# Designing a nanobody against a Ruminococcus DUF3006 domain-containing protein

Target, the DUF3006 sequence: MTVIDRFENGYAVLVNESGTVIIPKSELPPDAAEGDAVLLRDGRYVTDRKAAEKKRKQVRERLKRLIKEDKQ

Starting nanobody: QVQLQESGGGLVQAGGSLRLSCAVSGSVSSIDYVGWYRQAPGKQREFVASIRSSGITVYRDSVKGRFTISRDNAKNTVYLQMNSLKPEDTAVYYCNAVIRTRDNPDDPNFYWGQGTQVTVSS

Predicted starting complex, target first:
Amino acid sequence: MTVIDRFENGYAVLVNESGTVIIPKSELPPDAAEGDAVLLRDGRYVTDRKAAEKKRKQVRERLKRLIKEDKQ
Amino acid sequence: QVQLQESGGGLVQAGGSLRLSCAVSGSVSSIDYVGWYRQAPGKQREFVASIRSSGITVYRDSVKGRFTISRDNAKNTVYLQMNSLKPEDTAVYYCNAVIRTRDNPDDPNFYWGQGTQVTVSS
């Protein structure tokens, strides 16, 4: 999964398991934010809302399990 | 494995020209993005120019009109033509690429080259 790690002076640092790439911020959607998951589609970077939603759901379910275990 | 190799650096007088190459080797399915970056001693790495597979280019403001990025798809090579060079262009130049391999066509990999020195004397 590729995520926006940070913005620096008009550039974005993207990170995934293979490493980093630095791109101009203009290569991202205007509403892109740090921490967003992104995909490369048809030569353009787009927000990957499905991957972001799946990750948030996984974290939420993990927290629910941890809370149940503490109440026992 | 995929590797990036920069070449074409050297010593040149101000006002001169150099052409850098970023050659991509290995198990490459497509090269989706190549950017050129530079780093001078004691400074942060900074963006210079980029080209997408579509041919769209982006330049740092300070190099617009002097530098031209292009690609040769048959050779898997991206070029940076640098004209009207100035002493402030002195740096190690790196290429940085987004590359799809046959093993991971949905998840492009990110690669950096090892760098090539450009020195512009006054």

The site lay mainly along target strands, including the stretch from G19 to P24, with loop residues such as S18, E27 and G43 at its margins. It offered exposed backbone, nonpolar side chains and scattered charges.

All structures and binding effects here were computed, and none was measured. Both chains are numbered sequentially, without an antibody numbering scheme. Every change was made in the nanobody, and each variant was compared with its parent, the best design up to that point.

## Variant 1

R52Q, V98Y and F110A together came out far behind in the prediction, with no reliable binding pose. In the parent, CDR2 residue R52 formed a salt bridge with target E27 and a hydrogen bond to the G43 backbone. In CDR3, V98 touched target V21, while F110 covered a broad patch including target L14, N16 and V21. Losing the charge, crowding V21 or removing the ring could each have been responsible. The starting design remained the parent.

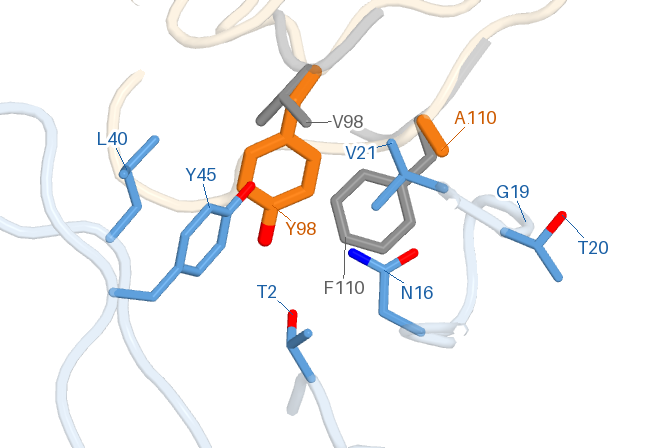
F110A and V98Y on the parent's pose near target N16, T20, V21 and L40, with old side chains gray, new ones orange and target residues blue. Each close-up shows one of several predicted models, with close polar atoms joined by dashes; the text counts only contacts that most of the models share.

## Variant 2

Y33R, in CDR1, came out ahead in the prediction. The tyrosine had rested against target V21, I23 and P24 and hydrogen-bonded to the I22 backbone. Arginine kept the I23 contact, reached Y45 and formed a salt bridge with E27. Nanobody S50 also gained a hydrogen bond to target E27, although N96 lost its bond to the I22 backbone. A long side chain with a positive tip probably suited this meeting of nonpolar surface and acid. This variant became the parent.

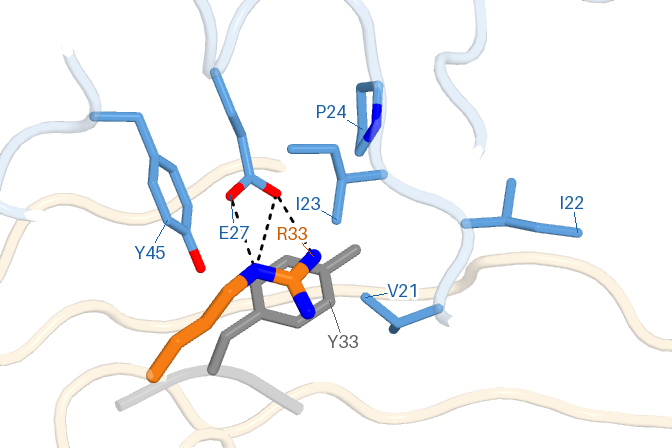
Y33R beside target I22, I23, P24, E27 and Y45.

## Variant 3

The combination of S50R, N96R and F110Y fell far behind in the prediction and was dropped. No dependable pose emerged. In the parent, S50 in CDR2 hydrogen-bonded to target E27, N96 in CDR3 grazed V21, and F110 lay across the patch around L14. The arginines may have been too large for their places, but the added hydroxyl at position 110 could also have mattered.

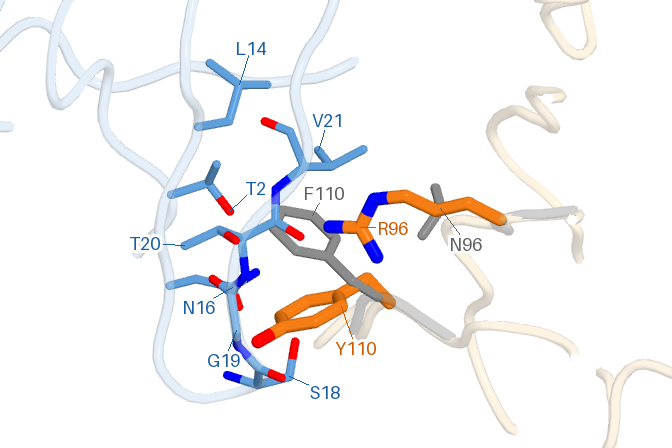
F110Y and N96R on the parent's pose near target L14, N16, T20 and V21.

## Variant 4

R52W alone left the design far behind in the prediction, without a convincing placement on the target. The arginine had lain against target E27 and Y45. Tryptophan replaced a flexible, charged side chain with a rigid, neutral one, which this parent apparently did not accommodate. The change was not kept.

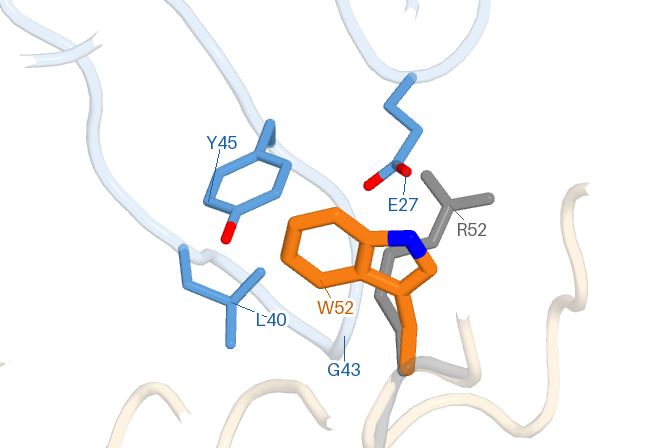
R52W on the parent's pose among target E27, L40, G43 and Y45.

## Variant 5

With F110N, the design finished far behind in the prediction and lacked a reliable pose. The phenylalanine had contacted target L14, N16, G19, T20 and V21, while its backbone hydrogen-bonded to S18. Asparagine could in principle make the same backbone bond, so the likelier loss was the ring's broad nonpolar surface. The parent kept F110.

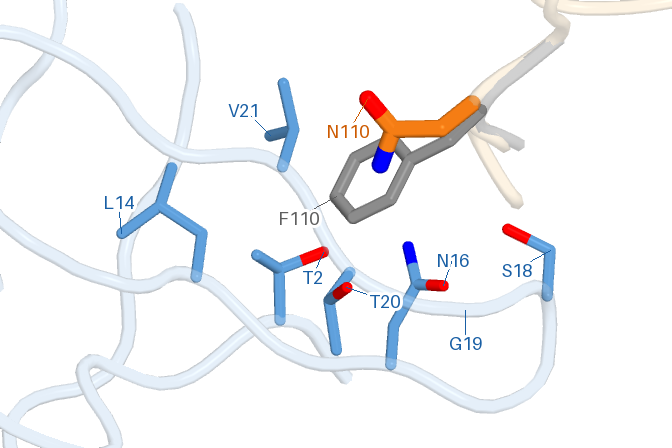
F110N on the parent's pose facing target L14, N16, S18 and V21.

## Variant 6

D32E in CDR1 and P108D in CDR3 together moved the design ahead in the prediction. E32 rested against target L40, as the aspartate had. D108 preserved the proline's backbone hydrogen bond to target N16 and added a bond to the L40 backbone. Nearby, nanobody R33 reached L40, and R52 traded its Y45 contact for a hydrogen bond to the G43 backbone.

A polar side chain at position 108 offered bonding that proline could not, which may explain the gain, though neither change was tested alone. Both passed into the new parent.

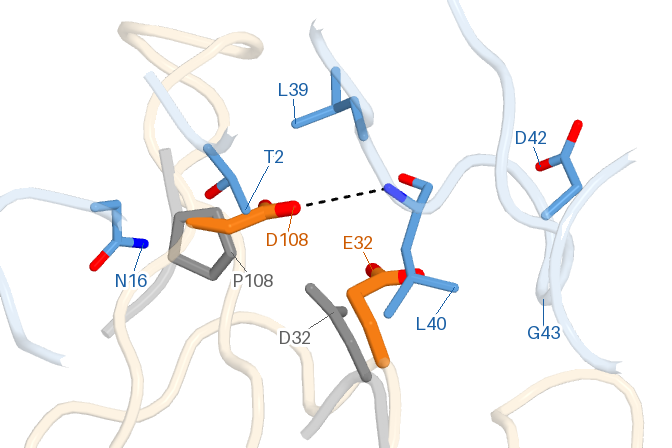
P108D and D32E near target T2, N16, L39 and L40.

## Variant 7

R52Y with V98L came out far behind in the prediction, and no pose could be assigned with confidence. In this parent, R52 paired with target E27 and contacted L40 and G43, while V98 also touched L40. Tyrosine removed the possibility of a salt bridge, and leucine added bulk beside L40. Their effects could not be separated, and both were discarded.

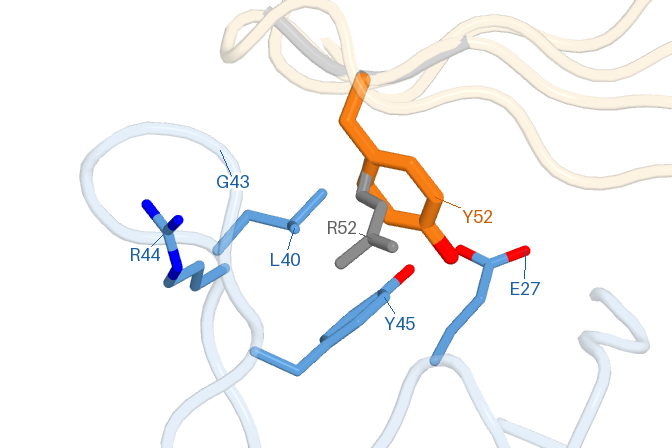
R52Y on the parent's pose near target E27, L40, G43 and R44.

## Variant 8

R52W, now made in the parent carrying E32 and D108, landed far behind in the prediction. It again gave no trustworthy pose. The change removed the arginine that linked target E27 to the G43 backbone, and in this setting the larger ring evidently did not compensate. R52 stayed.

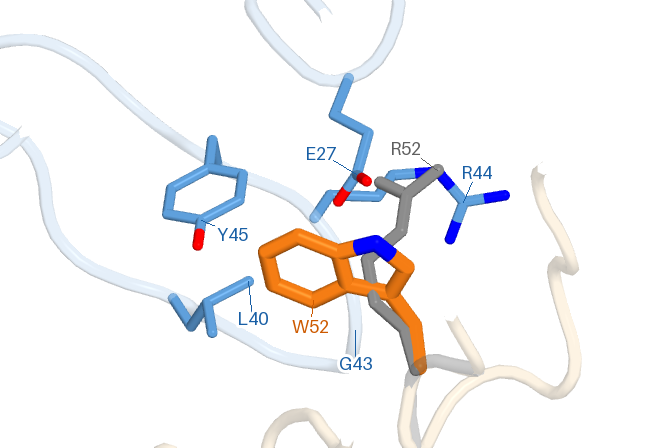
R52W on the parent's pose beside target E27, G43, R44 and Y45.

## Variant 9

Pairing R33K with V98E put the design far behind in the prediction, with its placement unresolved. R33 had formed a salt bridge with target E27 while lying against I23, L40 and Y45. Lysine kept the charge but lacked arginine's flat, branched tip. Glutamate at position 98 brought a charge to where valine had touched the nonpolar target L40. Either could have been costly, and the parent was retained.

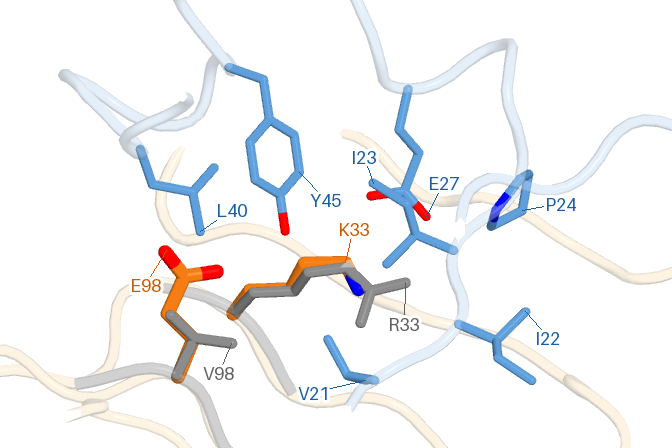
R33K and V98E on the parent's pose near target I23, E27, L40 and Y45.

## Variant 10

The prediction placed R33K, R52A and F110D far behind the parent and yielded no reliable pose. These changes altered both arginines that paired with target E27 and put an acid in place of the ring covering L14 and V21. With both the charged and the nonpolar parts of the interface disturbed, no single cause could be identified. None was carried forward.

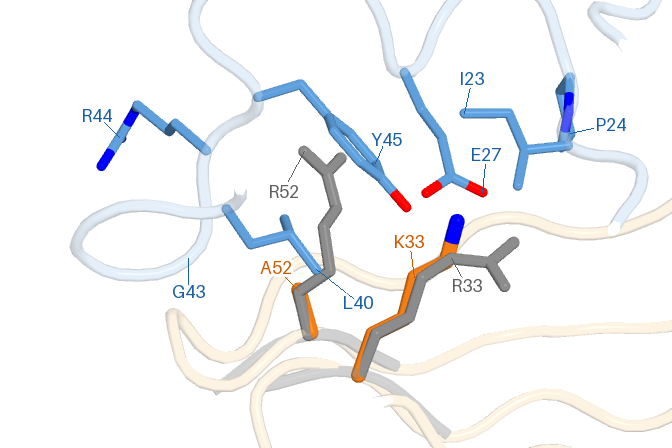
R33K and R52A on the parent's pose near target I23, E27, G43 and Y45.

## Variant 11

R52H came out far behind in the prediction and was set aside. The nanobody adopted a different pose, in which H52 touched target V3 and hydrogen-bonded to D5, in place of the arginine's contacts with E27, L40 and G43. Histidine, shorter and mostly uncharged, may have been unable to hold the original arrangement. Its new hydrogen bond did not amount to a better interface.

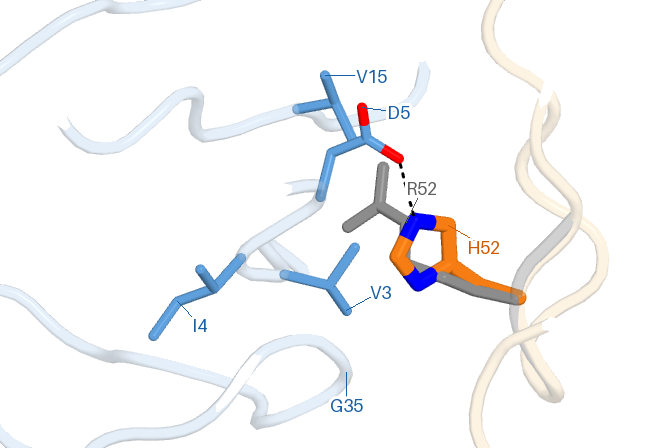
R52H near target V3, I4 and D5, with the parent laid onto the variant's pose.

## Variant 12

R52V, N96M and P105Q jointly fell far behind in the prediction, without a well-defined pose. In the parent, the CDR3 residues N96 and P105 made only glancing contacts, the first with target V21 and the second with L39 and R41. The clearest loss was at position 52, where valine could not reproduce the bonds to target E27 and G43, though the other changes may have contributed. The parent stood.

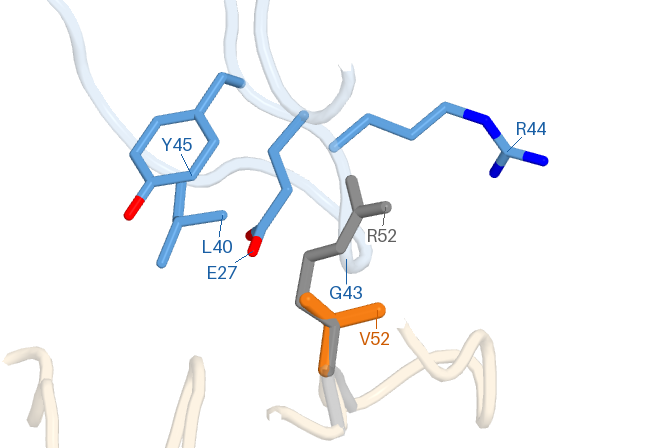
R52V on the parent's pose facing target E27, L40, G43 and Y45.

## Variant 13

E32F, R33Y and P105W took the design far behind in the prediction. The pose shifted. F32 still touched target L40, and W105 found no stable contact. The restored Y33 regained its bond to the target I22 backbone but gave up the salt bridge, and nanobody S50 also lost its bond to E27. Renewed bonds from nanobody N96 to the target strand did not make up the difference. The result was consistent with E27 being a valuable partner, although position 33 was not isolated here. All these changes were dropped.

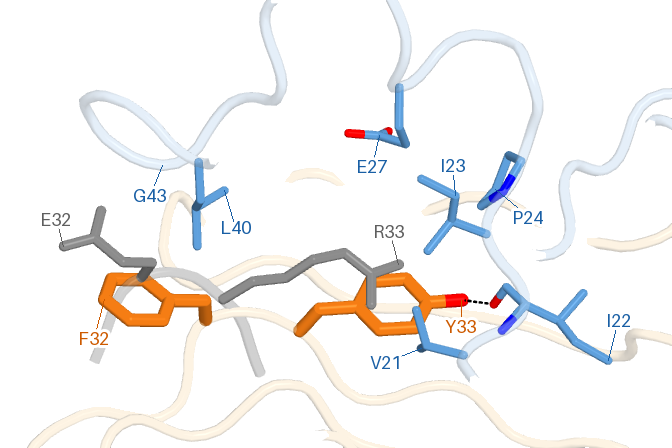
R33Y and E32F near target V21, I22, I23, E27 and L40.

## Variant 14

V58L, in CDR2, came out far behind in the prediction, with no secure placement on the target. Valine had fitted against target P24 and E27. Leucine is similarly nonpolar but longer and differently branched, which suggested that shape mattered here and room was limited. V58 was kept.

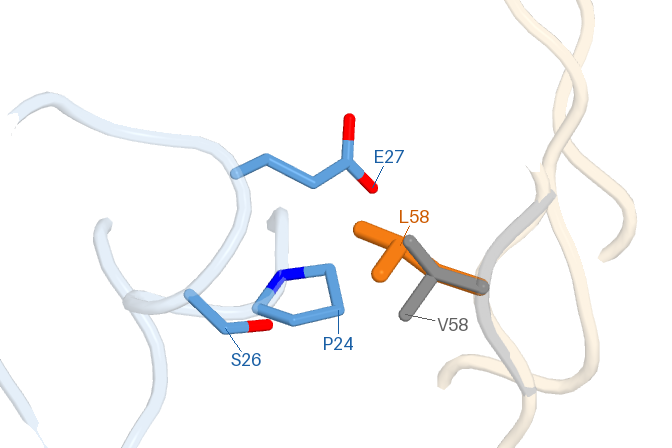
V58L on the parent's pose beside target P24, S26 and E27.

## Variant 15

R52W, D106G and N109V together came out ahead in the prediction. W52 exchanged the arginine's salt bridge for a hydrogen bond to target E27, kept contact with L40 and G43, and extended over R44 and Y45. In CDR3, D106 had only brushed the target and G106 made no lasting contact, while V109, like the asparagine before it, grazed S18. Nanobody D108 gained hydrogen bonds to target T2 and Y45, whereas R33 lost contact with L40 and Y45.

Because R52W alone had fallen far behind this same parent, the gain depended on one or both CDR3 changes. They may have let the loop settle differently, but their own slight contacts did not explain it. This variant became the parent.

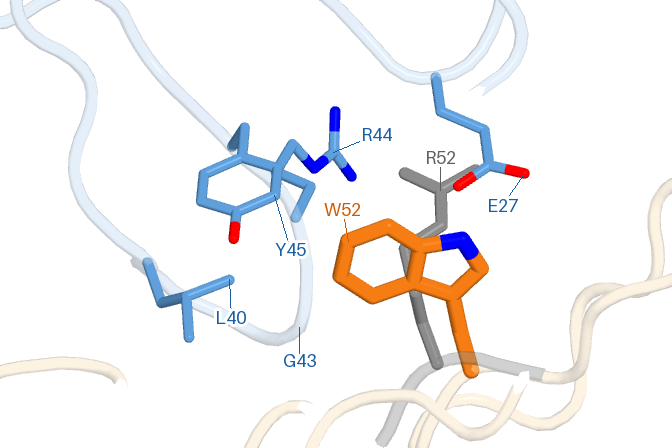
R52W among target E27, L40, G43, R44 and Y45.

## Variant 16

F110R dropped the design far behind in the prediction and left its pose uncertain. Arginine was large but brought a charge to the uncharged target patch around L14, T20 and V21. Together with F110N, this suggested that the position needed a nonpolar surface as well as size. The change was rejected.

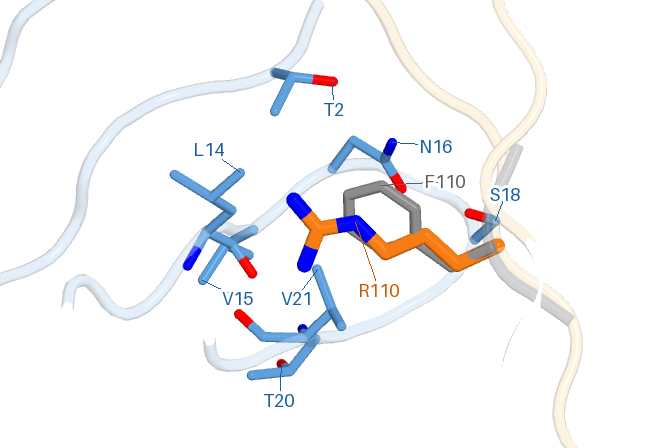
F110R on the parent's pose near target L14, N16, T20 and V21.

## Variant 17

With V58L and D108P, the design ended far behind in the prediction, and no credible pose was found. Proline could not supply the aspartate's hydrogen bonds to target T2 and Y45. However, leucine at position 58, beside target P24 and E27, had already been poorly tolerated in an earlier parent, so the proline's share was unclear. Neither change was kept.

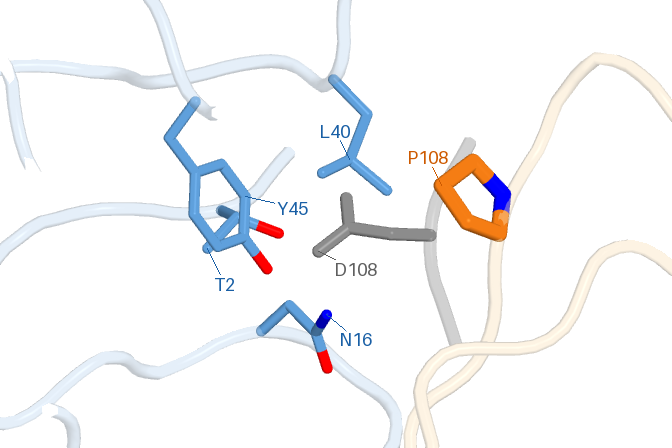
D108P on the parent's pose near target T2, N16, L40 and Y45.

## Variant 18

D108Y, V109L and F110Y, adjacent in CDR3, came out far behind in the prediction. Y108 touched target L40 but lost the hydrogen bonds to T2, N16 and Y45. L109 made fuller contact with S18, while Y110 lost L14, G19 and T20. Nanobody W52 and W112 also lost their bonds to target E27 and the T20 backbone. The larger side chains probably disturbed the loop's fit collectively, and the parent was retained.

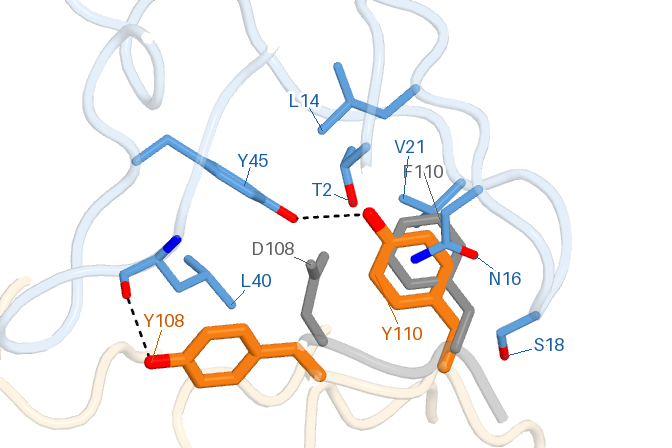
F110Y and D108Y near target T2, N16, S18, V21 and L40.

## What the predictions favor at this site

Variant 15 was the best design overall. It carried D32E, Y33R, R52W, D106G, P108D and N109V, and came out far ahead of the start in the prediction, with a confidently modelled interface.

Final nanobody: QVQLQESGGGLVQAGGSLRLSCAVSGSVSSIERVGWYRQAPGKQREFVASIWSSGITVYRDSVKGRFTISRDNAKNTVYLQMNSLKPEDTAVYYCNAVIRTRDNPGDDVFYWGQGTQVTVSS

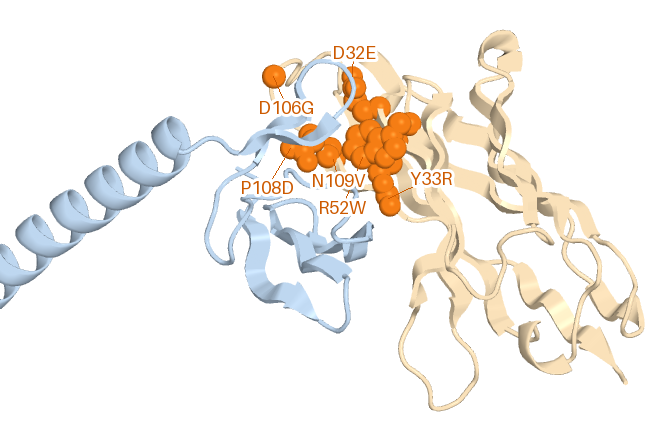
The final complex, with the target pale blue, the nanobody pale orange and the side chains that differ from the start as orange spheres.

The predictions favored surrounding target E27 with complementary groups: arginine at nanobody position 33 for a salt bridge, and S50 for a hydrogen bond. Position 52 suited arginine, or tryptophan when accompanied by G106 and V109. At position 108, they favored designs with aspartate, whose short polar side chain could reach target T2 and Y45.

Along the target strand, they favored phenylalanine at position 110 over L14 and V21, and compact valine at position 58 against P24. Framework residues Y37 and W112 bonded to the target backbone, and F47 covered Y11 and P24, though none of these was varied.

The predictions argued against polar or charged replacements for F110, leucine at position 58, histidine at position 52 and tryptophan introduced there on its own. Added bulk across positions 108 to 110 also fared poorly.